Student: The target is a GNAT acetyltransferase domain-containing protein, possibly just one domain of it: MKNAIEFRCIRENELGLLKDFLYEAIFIPKGVEPPSRDIVEKPELRVYTDGFGTKSGDNCLVAIHDGKIVGAVWTRIMNENDEEFIMVCEL

The starting minibinder has 70 residues: SRREEPLLPGVRVVVDGRTLTVVPDEADPRRRTRTIPLSPDLVLVIEGNVFRSRKTGRRYIYPRLQIVRQ

Predicted structure:
Amino acid sequence: MKNAIEFRCIRENELGLLKDFLYEAIFIPKGVEPPSRDIVEKPELRVYTDGFGTKSGDNCLVAIHDGKIVGAVWTRIMNENDEEFIMVCEL
Amino acid sequence: SRREEPLLPGVRVVVDGRTLTVVPDEADPRRRTRTIPLSPDLVLVIEGNVFRSRKTGRRYIYPRLQIVRQ
């Protein structure tokens, strides 16, 4: 049985996972206690996830392995310069 | 196996085993870095790397998030 990673668009009922993906994207050096998950609620980080799916340019692919989401990458247009950002969650 | 996936409009990702890697098209010299204090000893650094999509001509910010001990 092949266990390749496949991609698909995130589903609406999965959008709540983006805050978990954002938290997992934070590199935490060895010897540092992991921060509270509330870190993703800081204004500087909320911009990556707030109301995702309701703005033009919101796109997210999830990586699927063995029926489970194992990663995600998403874009969102920042409103000042039509800039987009990409978040990559690695396994 | 290694393959390139069309990620989202103008963005590609390389899949290599368990690793997902965003493939930057063209680096832009502009960088946006924010530092957010977490405690007296720790900061959250948001490193906004910029690249330009060859497909669309639009600029992207690829943020790198890391906790740094100061």

Where do they meet?

Tutor: All structures and binding effects here are predictions, and none comes from a measurement. The binder's first three strands cover hydrophobic target strand residues, including Phe7, Leu61 and Val73. Its fourth and fifth reach target Ile39 and Leu45. Its sixth makes backbone hydrogen bonds with target Glu84, Ile86 and Phe27. Each round of binder replacements is compared with the parent, the best design so far.

Student: Is Pro63Trp an upgrade?

Tutor: No, a predicted downgrade. In the sixth strand, both proline and tryptophan rest against target Tyr48 and Met87. The much larger ring finds no new partner, so it may be too bulky for this spot.

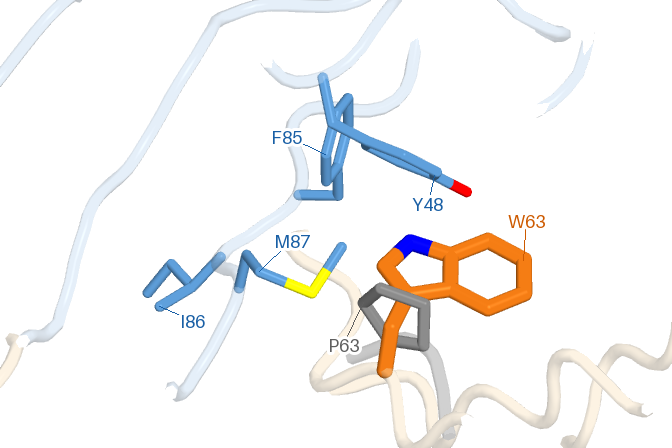
Pro63Trp beside target Tyr48 and Met87, with the old side chain gray, the new one orange and target residues blue. Throughout, dashed lines are the polar contacts of just the one model drawn; the text follows the consensus of the predictions, so the two can differ.

Student: How do Leu7Met and Arg18Met together alter the interaction?

Tutor: They leave the predicted interaction about the same, so the parent stays. In the binder's first strand, Met7 keeps leucine's contact with target Leu61 but loses Val73. In a binder loop, Met18 settles against target Ile5 and His65, where arginine only grazes the surface. The changes may offset each other, or each may matter little.

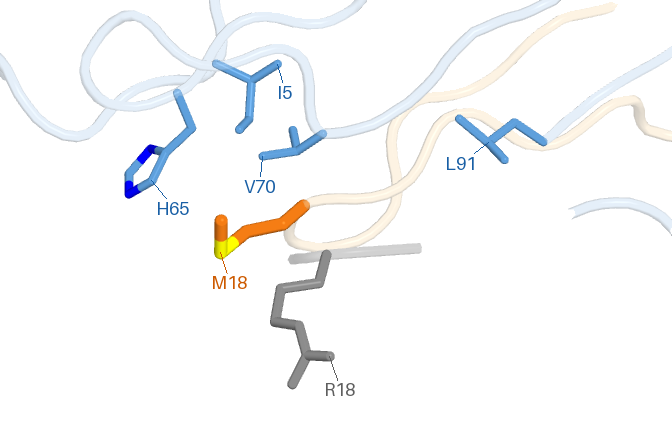
Arg18Met with target Ile5, His65 and Val70.

Student: Is Leu44Gln with Leu65Glu likely to harm binding?

Tutor: Yes, the pair is predicted to be very harmful. Binder Leu44, in the fifth strand, touches target Ile39 and Leu45, while binder Leu65, in the sixth, touches target Ile26 and Leu45. The variant cannot be placed reliably, so its contacts are unknown. Burying polar groups against this greasy patch is probably costly, though neither replacement can be singled out.

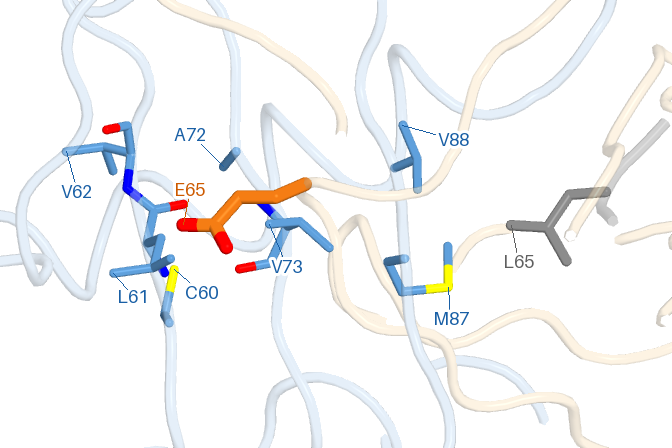
Leu65Glu, with the variant laid onto the parent's pose and target Leu61, Val73 and Met87 drawn.

Student: I only have budget for variants expected to improve binding. Does Arg69Trp qualify?

Tutor: It doesn't; predicted binding goes down. At the end of the sixth strand, arginine just brushes target Gly31 and Val32, whereas tryptophan lies against Val32. Salt bridges also appear elsewhere, so the contacts don't explain the loss.

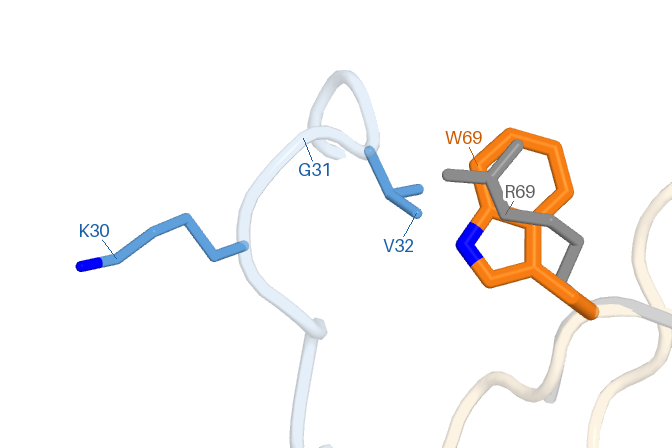
Arg69Trp near target Lys30, Gly31 and Val32.

Student: True or false: the variant with Gly17Met, Ile36Lys, Ile46Trp and Arg59His is predicted to bind less tightly than the parent.

Tutor: True, far less tightly in the prediction. In the parent, loop residue Gly17 skims target Ile5, Ile36 meets target Lys42 and Glu44, Ile46 meets target Leu45, and Arg59 pairs its backbone with target Glu84. No dependable bound arrangement emerges for the variant, and any of the four could contribute.

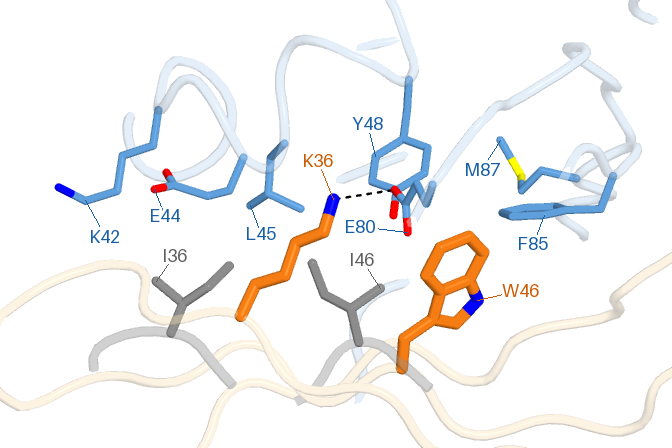
Ile46Trp and Ile36Lys with target Lys42, Glu44, Leu45 and Tyr48.

Student: Would Ile46Thr alone be an upgrade?

Tutor: No, a large predicted downgrade. This fifth-strand isoleucine sits against target Leu45, while threonine scarcely reaches Leu45 or Tyr48. Both side chains branch near the backbone, but threonine is shorter and polar, which suggests that this patch needs hydrophobic cover.

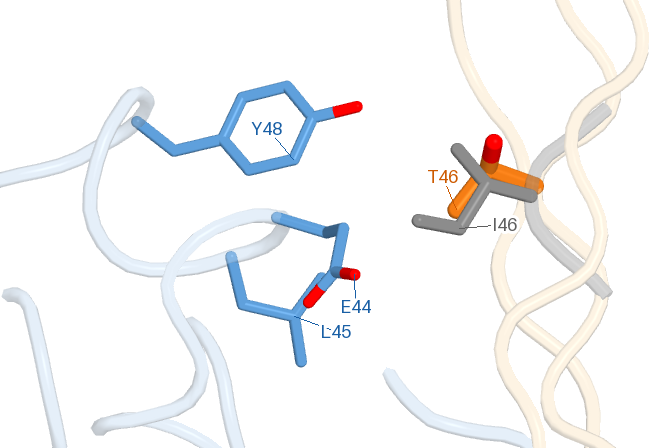
Ile46Thr beside target Glu44, Leu45 and Tyr48.

Student: What do Val15Ala, Ser53His, Tyr62Val and Gln66Arg do to the interaction?

Tutor: The predicted interaction is enhanced, and this variant becomes the parent. Binder Ala15, in the second strand, retains valine's contacts with target Ile5 and Phe7. Binder position 53 has no lasting contact either way. In the sixth strand, Val62 touches target Ile86 where tyrosine touches Val88, and Arg66 stays against target Phe27.

Elsewhere, binder Leu20 gains packing and a backbone hydrogen bond with target Glu90, while some other contacts disappear. Smaller side chains may let the strands settle differently, but this round cannot apportion the credit.

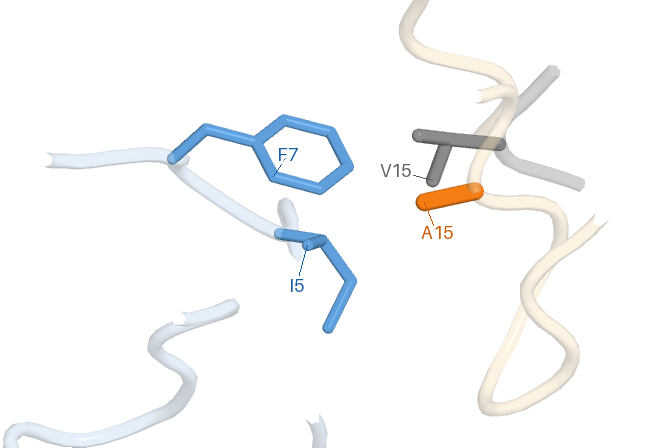
Val15Ala with target Ile5 and Phe7.

Student: Is Arg32Asp likely to be harmful?

Tutor: Yes, it is expected to weaken binding. The fourth-strand arginine forms a salt bridge with target Glu83, and aspartate makes no stable contact. A short, negative side chain is presumably a poor match for this acidic stretch.

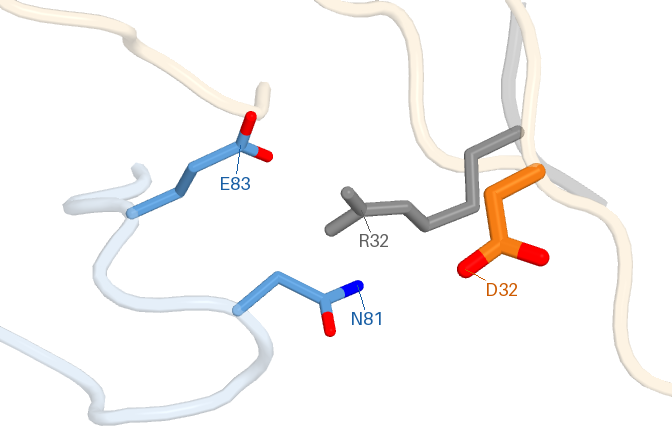
Arg32Asp near target Asn81 and Glu83.

Student: Does Ile36Asn earn a place in my budget?

Tutor: It doesn't; computed binding falls. Isoleucine in the fourth strand leans on target Glu44, while asparagine hydrogen-bonds to both Lys42 and Glu44. Such bonds compete with water, so they may not repay the loss of a nonpolar, strand-favoring residue.

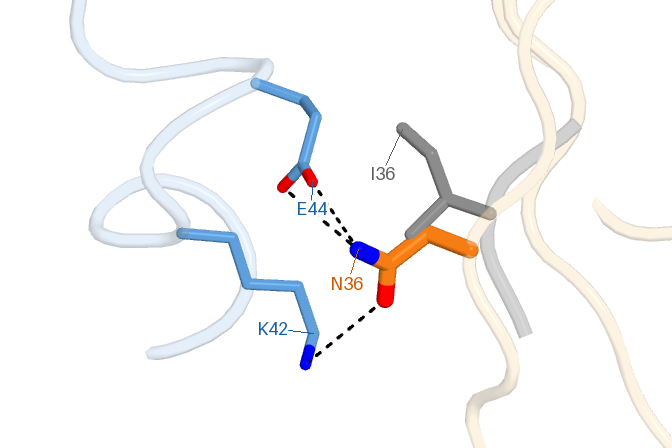
Ile36Asn with target Lys42 and Glu44.

Student: True or false: Arg69Ile loosens predicted binding relative to the parent.

Tutor: True, it is modelled to bind less tightly. In this parent, Arg69 donates a hydrogen bond to the backbone of target Gly31. Isoleucine gives that up and contacts target Val32. As with tryptophan, hydrophobic contact with this loop seems a poor substitute for arginine.

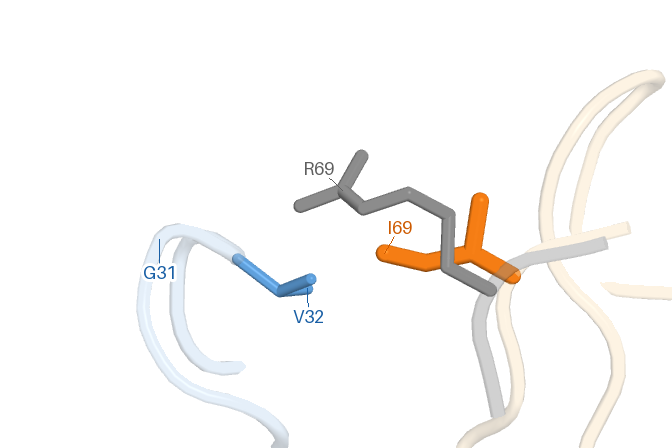
Arg69Ile beside target Gly31 and Val32.

Student: Does Val23Asp count as an upgrade?

Tutor: No, it is a computed downgrade. Neither residue at this third-strand position holds a target contact, yet nearby binder Leu20 loses its packing and hydrogen bond with target Glu90. Aspartate generally suits strands poorly, so the effect may pass through the binder's own structure.

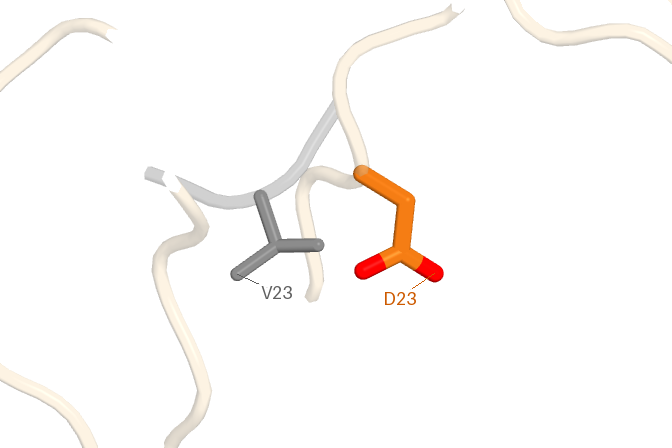
Val23Asp, with no target residue close enough to be drawn.

Student: How does Arg59Pro change the interaction?

Tutor: It is essentially unaltered in the prediction, so the parent keeps arginine. Proline in the sixth strand loses the salt bridge to target Glu83 but still touches that residue and keeps the backbone bond with target Glu84. Proline lacks an amide hydrogen, but its carbonyl can still accept a bond. This particular salt bridge appears dispensable.

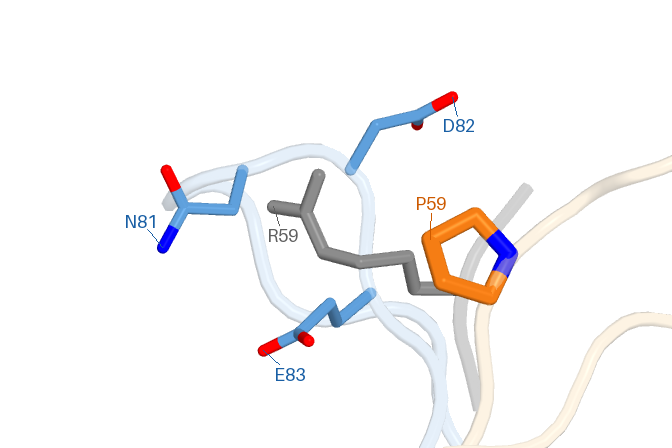
Arg59Pro with target Asn81, Asp82 and Glu83.

Student: Are Val11Ile, Val13Ser, Leu20Phe and Arg69Met together likely to hurt?

Tutor: Yes, they are predicted to hurt binding, and the binder shifts position. Its third-strand Leu20 nestles among target Phe7, Ala63, Gly71, Ala72, Val88 and Glu90, whereas phenylalanine meets Ile86 instead. Binder Ser13 loses valine's contacts with target Phe7 and Val73, and binder Met69 loses the bond to target Gly31. Binder Ile11 does gain target Val88. Disrupted packing around target Phe7 is a plausible cause, though no replacement is isolated.

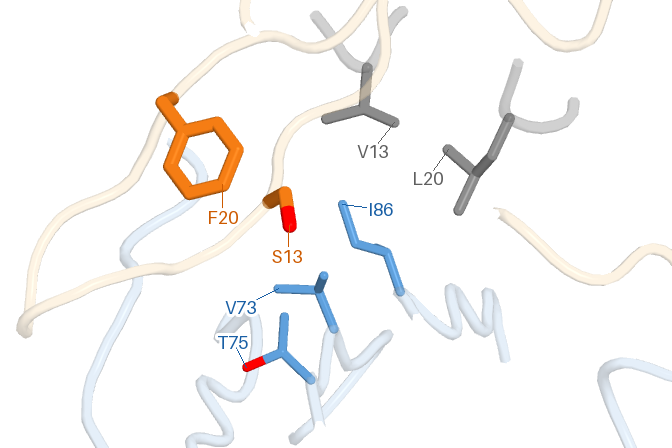
Leu20Phe and Val13Ser near target Val73, Thr75 and Ile86, with the old binder laid onto the new pose.

Student: On the same budget, does Tyr60Leu qualify?

Tutor: It qualifies; predicted binding goes up, and Leu60 joins the parent. Both side chains contact target Glu84 and Ile86 from the sixth strand, but their neighbors change. Binder Arg59 gains a backbone bond with target Asp82, and binder Ile61 gains contact with target Glu83. Binder Arg58 reaches target Asn81 while losing a salt bridge to Asp82. The smaller leucine may let the two strands pair more fully.

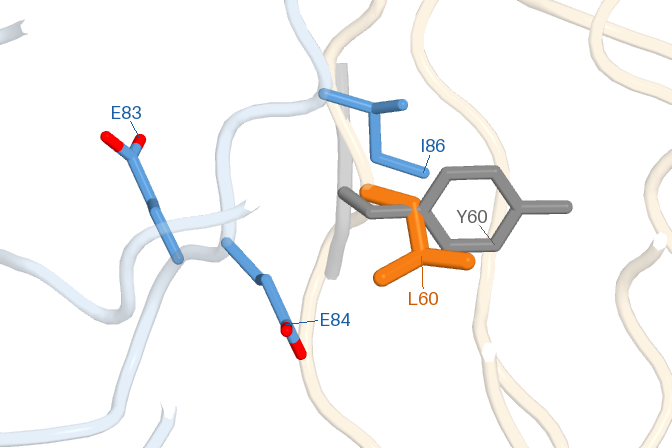
Tyr60Leu beside target Glu83, Glu84 and Ile86.

Student: True or false: Pro24Ile with Pro63Val is expected to bind less tightly than that parent.

Tutor: False; it is predicted to bind more tightly, and both are carried forward. Binder position 24, in the third strand, has no persistent target contact before or after. Binder Val63 keeps proline's contacts with target Tyr48, Phe85 and Met87 and adds a backbone bond with Ile86. Valine supplies the amide hydrogen that proline lacks, without tryptophan's bulk. That could explain the gain, although Pro24Ile may contribute through the fold.

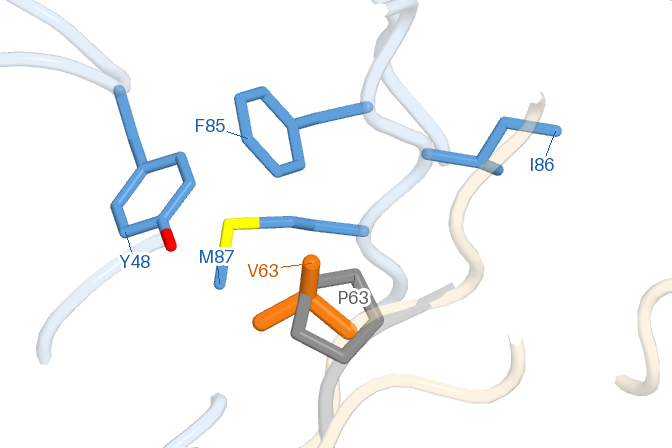
Pro63Val with target Tyr48, Phe85, Ile86 and Met87.

Student: Is the reversal Ala15Val an upgrade?

Tutor: No, a predicted downgrade. Both residues touch target Ile5 and Phe7, but with valine, binder Leu20 loses target Ala63. This isolates a preference for alanine in the current parent, perhaps because it leaves room for Leu20 to settle.

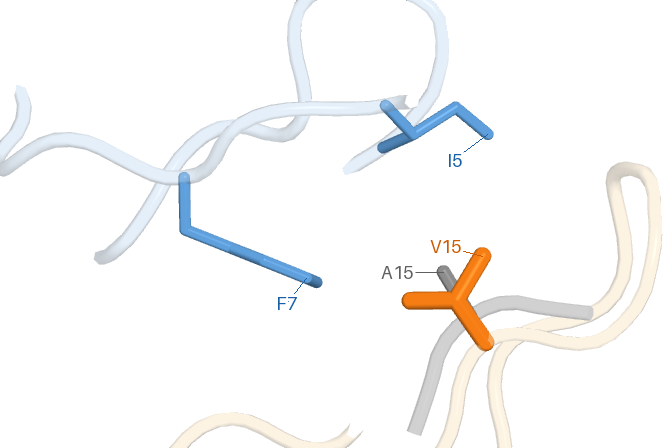
Ala15Val beside target Ile5 and Phe7.

Student: How is the interaction altered by Ala15Val, Arg59Glu, Val63Pro and Arg66Glu together?

Tutor: It is greatly diminished in the prediction. Binder Val15 keeps the same partners but is unfavorable alone. Binder Glu59 puts a negative charge near target Glu83 in place of a salt bridge, and loses the backbone bond to Asp82. Binder Pro63 loses the backbone bond to target Ile86, while binder Glu66 still touches target Phe27. Repulsion and poorer strand pairing probably add up, in unknown shares.

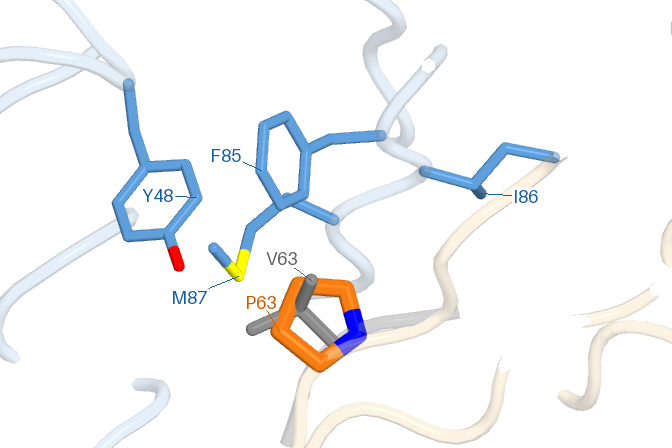
Val63Pro with target Tyr48, Phe85, Ile86 and Met87.

Student: Should I expect Leu8Ser to harm binding?

Tutor: Yes, the prediction is weaker binding. The first-strand leucine lies across target Thr75 and Glu84. Serine hydrogen-bonds to Glu84 but gives up that packing. Even polar target residues have carbon surfaces, and covering them seems worth more here.

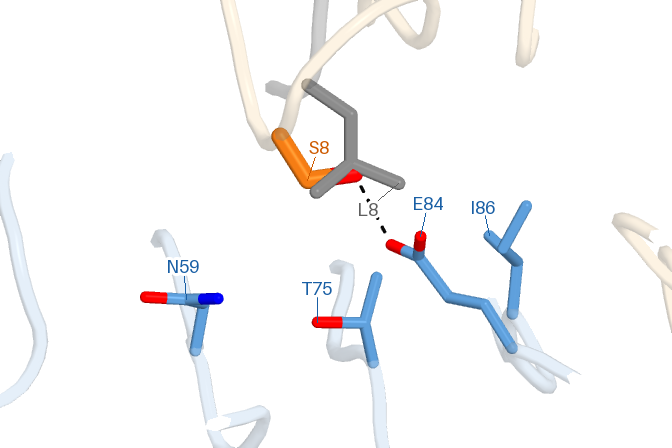
Leu8Ser near target Asn59, Thr75 and Glu84.

Student: Would Leu8Thr with Ile61Val qualify for my budget?

Tutor: It wouldn't; predicted binding drops sharply. Binder Thr8 touches and hydrogen-bonds to target Glu84 but loses Thr75. Binder Val61 keeps isoleucine's contacts with target Glu83 and Phe85 and its backbone bonds. Trimming both side chains may loosen the packing, but the contacts don't account for so large a drop.

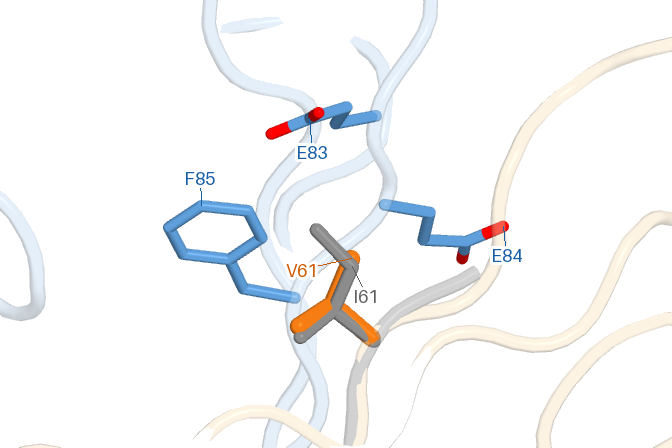
Ile61Val beside target Glu83, Glu84 and Phe85.

Student: Which design is best overall?

Tutor: The one carrying Val15Ala, Pro24Ile, Ser53His, Tyr60Leu, Tyr62Val, Pro63Val and Gln66Arg. It is predicted to bind far better than the start, with a confidently modelled interface.

Its sequence is: SRREEPLLPGVRVVADGRTLTVVIDEADPRRRTRTIPLSPDLVLVIEGNVFRHRKTGRRLIVVRLRIVRQ

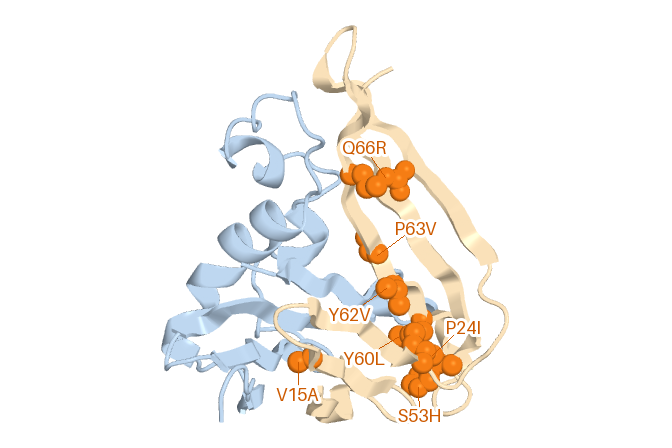
The final complex, with the target pale blue, the binder pale orange and side chains that differ from the start as orange spheres.

Student: So what does this target want from a binder?

Tutor: The predictions favor a binder strand that pairs with the target backbone at Asp82, Glu84 and Ile86 and carries moderately sized aliphatic side chains, as binder Leu60, Ile61, Val62 and Val63 do. They favor hydrophobic cover of target Leu45 by binder Leu44, Ile46 and Leu65, and of target Thr75 by binder Leu8. Around target Phe7, the preferred binder set is Val13, a small Ala15 and Leu20. Arginine suits binder position 32, facing target Glu83, and position 69, by target Gly31, while the salt bridge from binder position 59 seems optional.

On the binder, they argue against large aromatics at 60 and 63, acids facing target Glu83, aspartate at 23, and polar replacements at 8, 36 or 46, even where a new hydrogen bond forms.